Fitting a nanobody around a tryptophan on a bacterial esterase

A tryptophan sits in a loop of a putative esterase from Bifidobacteriaceae, offering a binder a broad aromatic face and a ring nitrogen that can donate a hydrogen bond. This series of nanobody variants explored the site around it.

The target sequence: MMIGVEPIAFHVDGGTRGPLTLRGTKYLPEHFDEHGKAPVALLFHGFGGNRIDFSGFMVQMARELAERGLVAVTYDRAGHGESDGSFYDTTVTGDVSDALQVAEAVRNLPGCDPDNLHLAGLSLGAVIATWTAPRLAVQPRSIALCSIAASYADEIRGGHLQGCSLSMLDDLGYFDFMGVAMGRAMIDDATASDPYAQAWGFVGRAKFVHGTKDFIPIEYARRYRDVYGERMDLLEIKGGDHGFGNVEHRRIVMQGVGEFISSQAI

The starting nanobody: QLQLVESGGGLVQAGGSLRLSCTASGSTYSMGWFRQGPGKEREFVASIYISSGIIYYADSVKGRFTISRDNAKNTLYLQMNSLKSEDTAVYYCAAQYYVAKYRIKLHWGKGTRVTVSS

The two are predicted to dock like this:
């Protein structure tokens, strides 16, 4: 019937970035009991995005999970949306450091079961989920990974990001991403990282969802079979693009992710 | 219950080499090496998937460290060459092993200390 929607903030130690306040949204299931033990999901948005991301994709997923009885949380990563920090300083490693702190806060929210955490992510947010999961002292039970952008490190090593040349960093001192400046920290971080190696150690189940017409080749999702083996499920969306910009594709994605996470939450 | 026993740590001069060993008490799905330096978080070093033989390395150790396995002894090795002061850490062996078709457990060894002096 009715999903509760409330603002929430997280105070994290950003390391060399100093203390940061990250702003998010908490989605509460209809019969939420603040003294109960609801399963909880933490959702990560894509590169340069925000907690609403791709025409409401993050909102649709949060609502799907809340309709299934989970508390769902989205937040703007540092340097994105309404959160503190600078996009100029953004790195995947920094986002994971923040995500570890946010996940601990989220699992301990009133009415949440700290042993029943799930992670979900879109694009670069899916990469963040795969790195965060094994690093939590108590791991999430499951992770759901939509349009995983594991290609980002290869793109950057090749001198490009999302089809645009990184040579402008040498000329301007920043990479212009849709009007927001990104610094060299992301480049250095990416060239020092192997996304598949960083995912090692997660013991739960993983569901991948990927479109066959995504600009990120589906092989980047398939390669996670090396990491997860039989614990991996892959839902291929024929004709699907990066954001699943089709009503029918979105329905399939939300149902697939919702069914998977719900099955792991029991 | 799986047990992991690490050995081979010690004090070594910069530029030198060490070989770490980790013996598992039973079959594993994958094994890996992690390390934790002073005041730092535990970080990935290298891993191997036992049946496929697929190996991953952290970029910081590629070309200097080599992971290998003796199947007969159920032992994982980490050959560390061209050691630098920043390689100083406690090195942990870790293993994933099946307890059911879709259920893996992760087990950590107690660690072995490596100190690289200048």
């Amino acid at each position: 019937m009715m999903i509760g929607v409330e603002p929430i903030a997280f105070h994290v130690d950003g390391g060399t970035r100093g203390p940061l306040t990250l702003r998010g949204t908490k989605y509460l299931p209809e019969h939420f009991d603040e003294h109960g033990k609801a399963p909880v999901a933490l959702l990560f948005h894509g590169f340069g995005g925000n907690r609403i991301d791709f025409s409401g994709f993050m909102v649709q997923m949060a609502r799907e999970l809340a309709e299934r009885g989970l508390v769902a949380v989205t937040y703007d990563r540092a340097g994105h949306g309404e959160s503190d920090g600078s996009f100029y300083d953004t790195t995947v490693t920094g986002d994971v450091s923040d995500a570890l702190q946010v996940a601990e806060a989220v699992r301990n929210l009133p009415g949440c079961d700290p042993d029943n955490l799930h992670l979900a992510g879109l694009s670069l947010g899916a990469v963040i989920a795969t790195w965060t999961a094994p690093r939590l002292a108590v791991q999430p039970r499951s992770i759901a990974l939509c349009s995983i952008a594991a290609s980002y490190a290869d793109e950057i090593r090749g001198g490009h990001l999302q089809g645009c040349s990184l040579s402008m960093l040498d000329d301007l001192g920043y990479f212009d991403f849709m009007g927001v400046a990104m610094g060299r920290a992301m480049i250095d971080d990416a060239t020092a990282s192997d996304p598949y190696a960083q995912a090692w150690g997660f013991v739960g189940r993983a569901k991948f969802v990927h479109g066959t017409k995504d600009f990120i080749p589906i092989e980047y999702a398939r390669r996670y079979r090396d990491v997860y083996g039989e614990r991996m499920d892959l839902l291929e969306i024929k004709g699907g693009d990066h954001g699943f910009g089709n009503v029918e594709h979105r329905r399939i994605v939300m149902q697939g992710v919702g069914e998977f996470i719900s099955s792991q939450a029991i | 219950q799986l047990q992991l026993v690490e050995s081979g740590g010690g004090l070594v001069q910069a530029g030198g080499s060490l070989r770490l060993s980790c013996t598992a008490s039973g079959s594993t799905y994958s094994m890996g090496w992690f390390r934790q330096g002073p005041g730092k978080e535990r970080e990935f070093v290298a891993s191997i998937y036992i049946s496929s033989g697929i190996i991953y390395y952290a970029d910081s150790v590629k070309g200097r460290f080599t992971i290998s396995r003796d199947n007969a002894k159920n032992t994982l090795y980490l050959q560390m060459n061209s050691l630098k002061s920043e390689d100083t850490a406690v090195y942990y062996c870790a293993a994933q092993y099946y307890v059911a078709k879709y259920r893996i457990k992760l087990h950590w060894g107690k660690g072995t200390r490596v100190t690289v002096s200048s």

Numbering runs sequentially along each chain, with no antibody scheme. Every structure and outcome here came from computer prediction, and none was measured at the bench.

That tryptophan, the target's Trp200, began surrounded by the binder's Ser30, Phe34, Tyr49, Ala94, Gln96 and Leu106. Each variant changed the binder and was compared with the current lead, initially the starting nanobody.

With Y49N, predicted affinity fell. The binder's Tyr49 had rested against the target's Trp200 and the helix residues Asp226 and Val227. The variant could not be placed reliably, but a small, polar asparagine probably cannot cover the same surface as an aromatic ring.

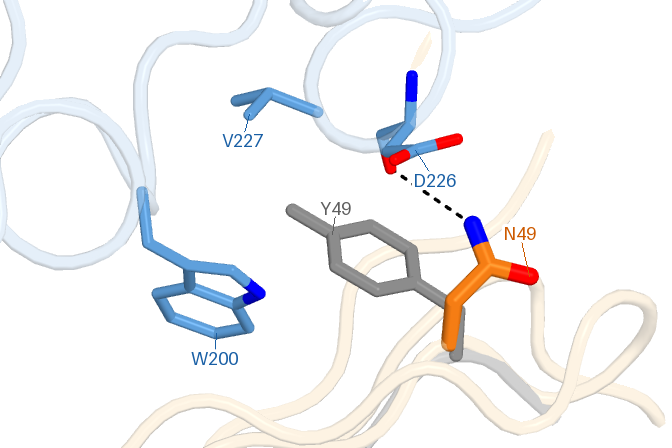
Y49N, with the old side chain in gray, the new one in orange and the target's Trp200, Asp226 and Val227 in blue. These views use one predicted model apiece and draw its polar contacts as dashes; the discussion ignores those that don't recur across predictions.

Combining I54H, I104Q and L106Y made predicted affinity fall sharply. On the target, the original side chains had met Asp226 (from position 54), Val203 and Arg231 (from 104), and Trp200 and Gly201 (from 106). More polar or bulkier replacements may have suited these spots poorly, though no dependable complex emerged and no single change can be blamed.

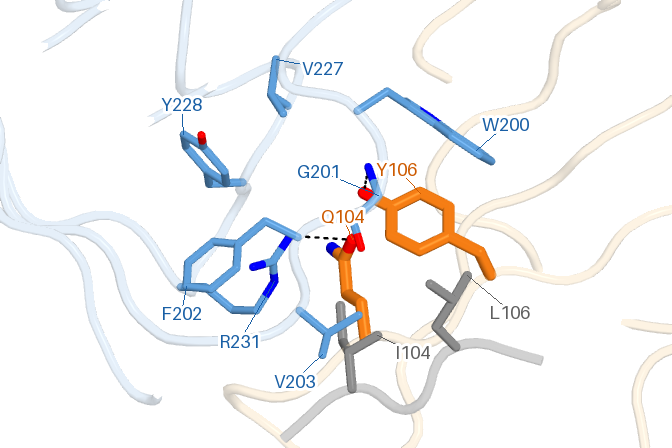
L106Y and I104Q near the target's Trp200, Gly201, Val203 and Arg231.

Y29F underperformed badly in silico. The binder's Tyr29 had formed a hydrogen bond to the backbone of the target's Gly229. The variant's position was uncertain, but phenylalanine lacks the hydroxyl, so it plausibly gave up that bond with nothing to compensate.

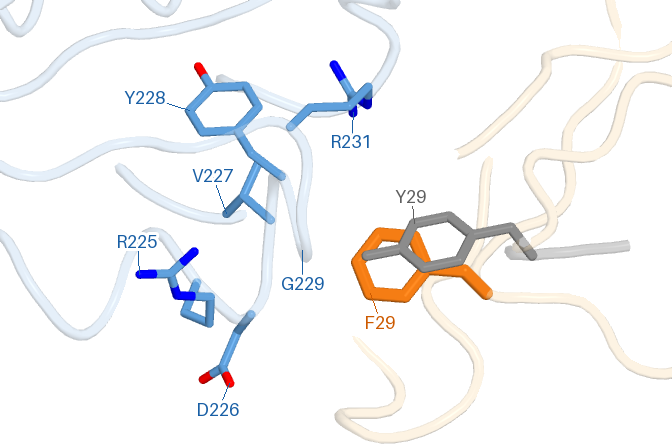
Y29F beside the target's Val227, Tyr228 and Gly229.

When Y102D, I104V and K105R came together, predicted affinity rose steeply, and this variant became the current lead. Where the binder's Tyr102 had leaned on the target's Glu230, Asp102 formed a salt bridge with Arg205, on a target strand. Val104 kept isoleucine's target partners, Val203 and Arg231, and position 105 still only grazed Val203. The binder's Gln96 also gained contact with the target's Gly201. The charge pair is a tempting explanation, but this variant did not isolate it.

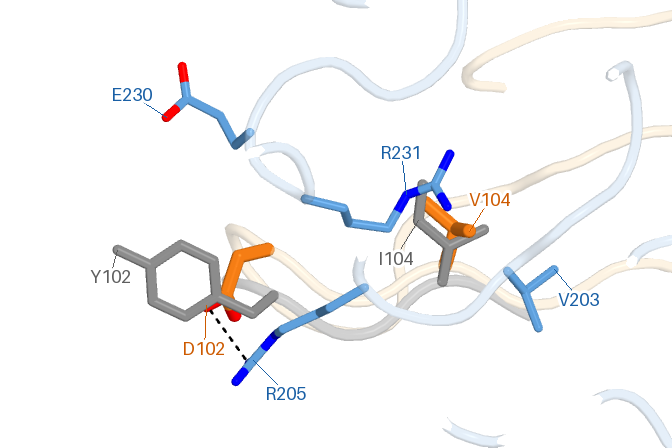
Y102D and I104V with the target's Val203, Arg205, Glu230 and Arg231.

A variant carrying Y56F, R105H and L106V underperformed by a wide margin in silico. Phe56 retained tyrosine's contacts with the target's Asp194, Tyr196 and Ala197, while His105 had no lasting partner. Val106 stayed on the target's Trp200 but traded Gly201 for Val203. Elsewhere in the binder, Trp108 reached that tryptophan, Ser47 left it, and Gln96 lost the target's Gly201. This reshuffling suggests a poorer fit around the loop.

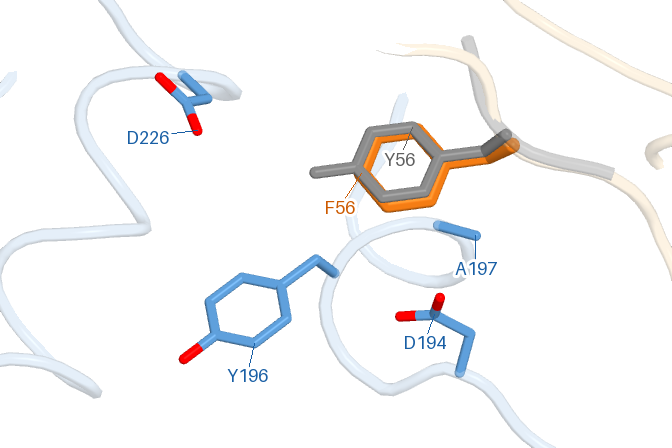
Y56F alongside the target's Asp194, Tyr196 and Ala197.

R105I alone produced a large fall in predicted affinity. The binder's Arg105 had merely brushed the target's Val203, and the variant gave no trustworthy arrangement, so the contacts do not explain the loss.

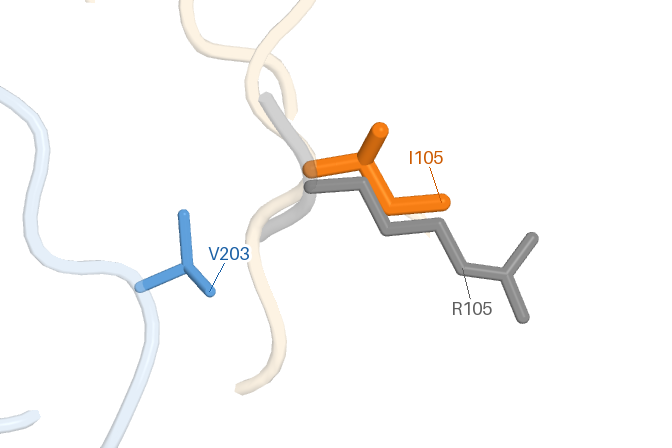
R105I next to the target's Val203.

Q96M outperformed the current lead in silico and was carried forward. Glutamine had touched the target's Trp200 and Gly201 and hydrogen bonded to the backbone of Phe202. Methionine kept the packing without the bond, and the binder's Ser47 slipped off Trp200. A flexible, nonpolar side chain may suit the tryptophan's surroundings well enough to outweigh those losses.

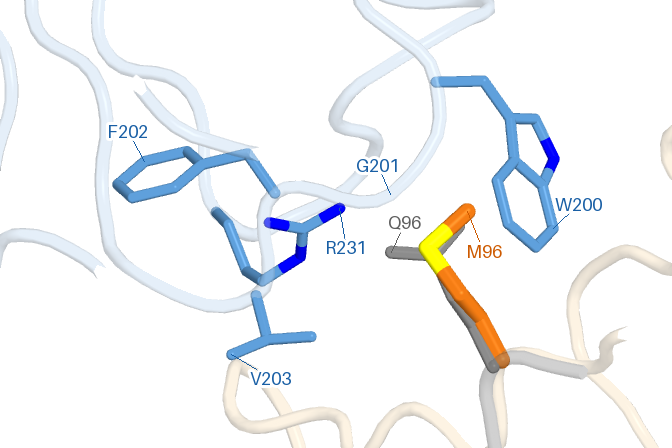
Q96M against the target's Trp200, Gly201 and Phe202.

Y29W left predicted affinity essentially unchanged, and tyrosine stayed. In the current lead, Tyr29 hydrogen bonded to the target backbone at Val227 and Gly229. Tryptophan instead lay against the target's Val227 and Tyr228, so its larger ring apparently made up for the missing bonds in a way phenylalanine had not.

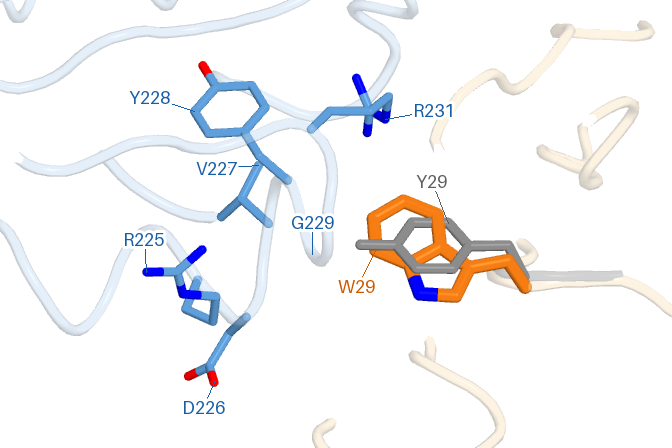
Y29W near the target's Val227, Tyr228 and Gly229.

Predicted affinity fell with A100S, V104T and R105K. Neither residue at binder position 100 engaged the target consistently, and lysine at 105 skimmed the target's Val203 just as arginine had. Thr104 kept valine's contact with the target's Arg231 and added a hydrogen bond to it, but lost Val203. Exchanging nonpolar contact for a polar bond may have been a poor trade, although the other changes could have contributed.

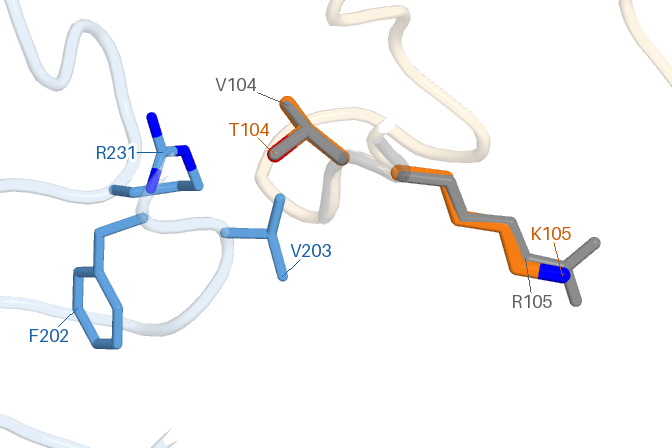
V104T and R105K with the target's Phe202, Val203 and Arg231.

M96W underperformed heavily in silico. The binder's Met96 had nestled against the target's Trp200 and Gly201, and the variant had no well-defined placement. A space that accepted slender glutamine and methionine was probably too tight for a rigid double ring.

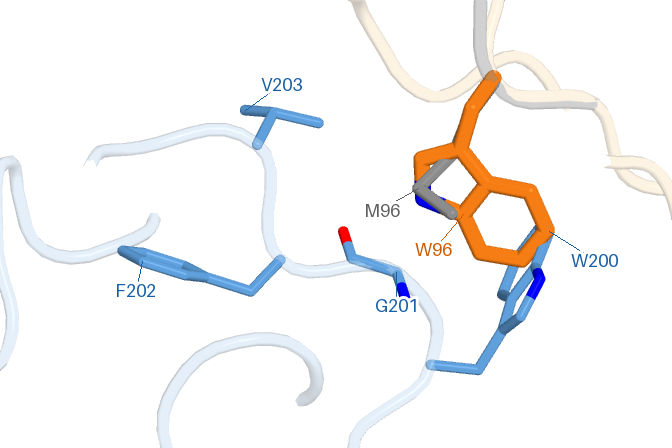
M96W laid onto the earlier design's pose, with the target's Trp200, Gly201, Phe202 and Val203.

D102Y performed about level with the current lead in silico, so aspartate remained. Restoring tyrosine removed the salt bridge to the target's Arg205 while preserving contact with Glu230. The bridge therefore seemed to offer little net advantage, which suggests that the earlier jump owed more to I104V, K105R or the combination.

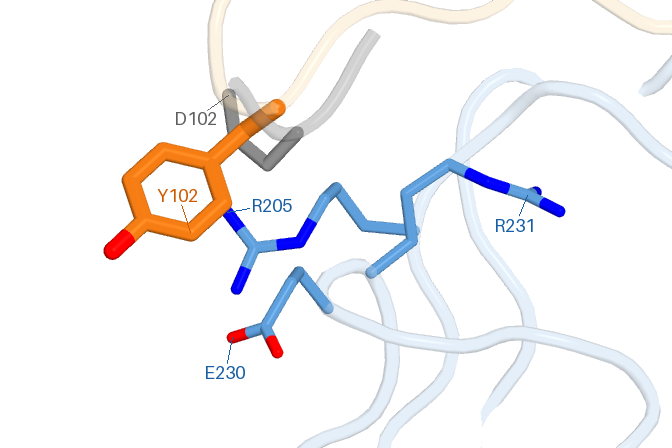
D102Y beside the target's Arg205, Glu230 and Arg231.

After S30W, predicted affinity fell a long way. The binder's small Ser30 had hydrogen bonded to the target's Trp200. The new complex was too uncertain to read, but so large a replacement likely both broke the bond and crowded the target's ring.

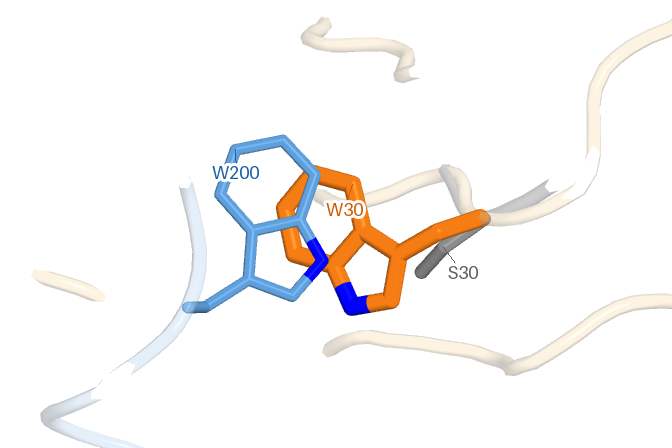
S30W laid onto the earlier design's pose, next to the target's Trp200.

Together, Y49F, R103Q and L106I strongly underperformed in silico. Phe49 still met the target's Asp226 and Val227 but no longer Trp200. Ile106 likewise left Trp200, settling against the target's Gly201 and Val203. Binder position 103 had no stable contact before or after. Thinner coverage of the tryptophan is a reasonable explanation, though the cost cannot be divided among the changes.

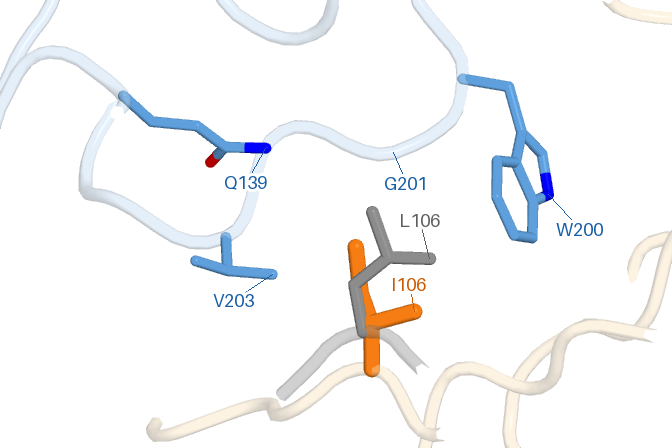
L106I among the target's Gln139, Trp200, Gly201 and Val203.

Y29G brought a steep fall in predicted affinity. Glycine, having no side chain, lost the bonds to the target backbone at Val227 and Gly229 and made no persistent contact instead. The binder's Ser47 and Asp102 gained packing with the target's Trp200 and Arg205 respectively, evidently too little to compensate.

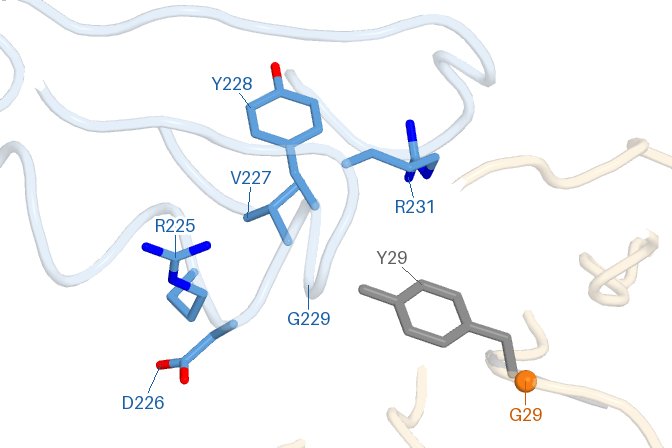
Y29G by the target's Val227, Tyr228 and Gly229.

With V104L, predicted affinity rose, and the variant became the current lead. Leucine touched the same target residues as valine, Val203 and Arg231, while the binder's Met96 reached Val203 and its Ser47 returned to Trp200. Meanwhile the binder's Tyr49 lost the target's Asp226, and Asp102 lost both its salt bridge and its packing with Glu230. Leucine branches farther from the backbone than valine or isoleucine, a shape that may have let the nonpolar cluster fit more closely.

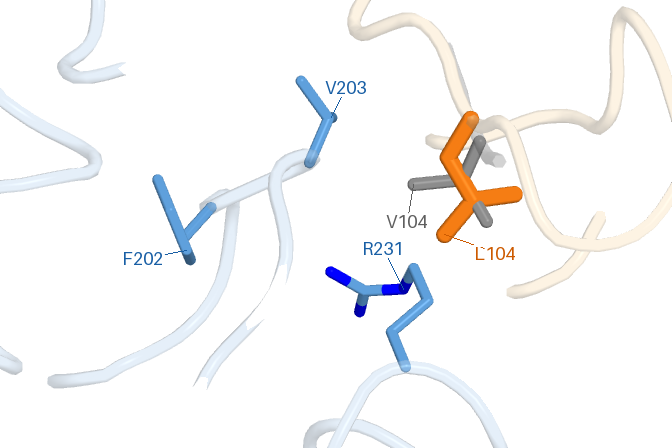
V104L against the target's Phe202, Val203 and Arg231.

Y29G, repeated on this new lead, underperformed severely in silico. It again removed the side chain that bonded to the target's Val227 and Gly229, and this time the binder found no convincing position. Leucine at 104 apparently could not make up for it.

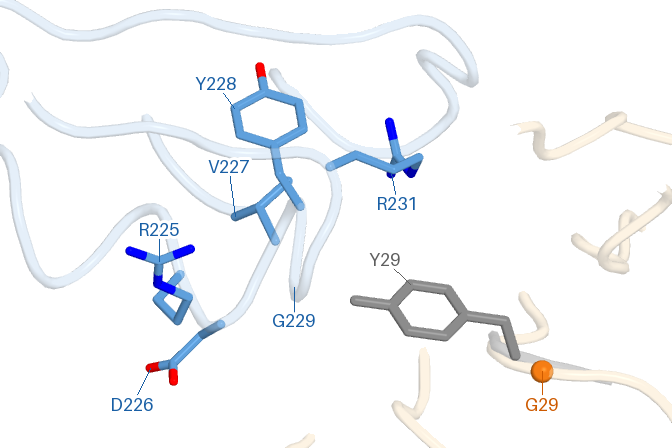
Y29G with the target's Val227, Tyr228, Gly229 and Arg231.

The best design overall was the V104L variant, which differed from the start by Q96M, Y102D, I104L and K105R. It far outperformed the starting nanobody in silico, and its interface was predicted with confidence.

Its sequence: QLQLVESGGGLVQAGGSLRLSCTASGSTYSMGWFRQGPGKEREFVASIYISSGIIYYADSVKGRFTISRDNAKNTLYLQMNSLKSEDTAVYYCAAMYYVAKDRLRLHWGKGTRVTVSS

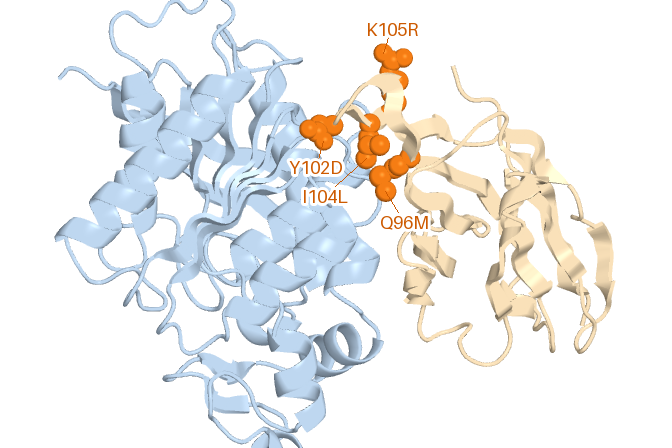
The whole final complex, with the target in pale blue, the binder in pale orange and side chains that differ from the start as orange spheres.

For this target, the predictions favored a close-fitting enclosure around Trp200: a small hydrogen-bonding serine at binder position 30, tyrosine at 49, flexible methionine at 96 and leucine at 106, supported by Phe34, Ser47 and Ala94. Against the target's Val203 and Arg231, they favored an aliphatic residue at 104, with leucine the best tried. Position 29 called for a large side chain that engaged the target around Val227, through either tyrosine's hydrogen bonds or tryptophan's broad ring. The binder's Tyr56 covered the target's Tyr196 and Ala197, and its Asp59 paired with Arg157, though neither was tested alone.

Binder position 102 accepted aspartate or tyrosine about equally. The predictions argued against tryptophan at 30 or 96, phenylalanine or glycine at 29, asparagine at 49 and isoleucine at 105. Around the tryptophan loop, they generally favored preserving snug nonpolar contact over trading it for an extra polar bond.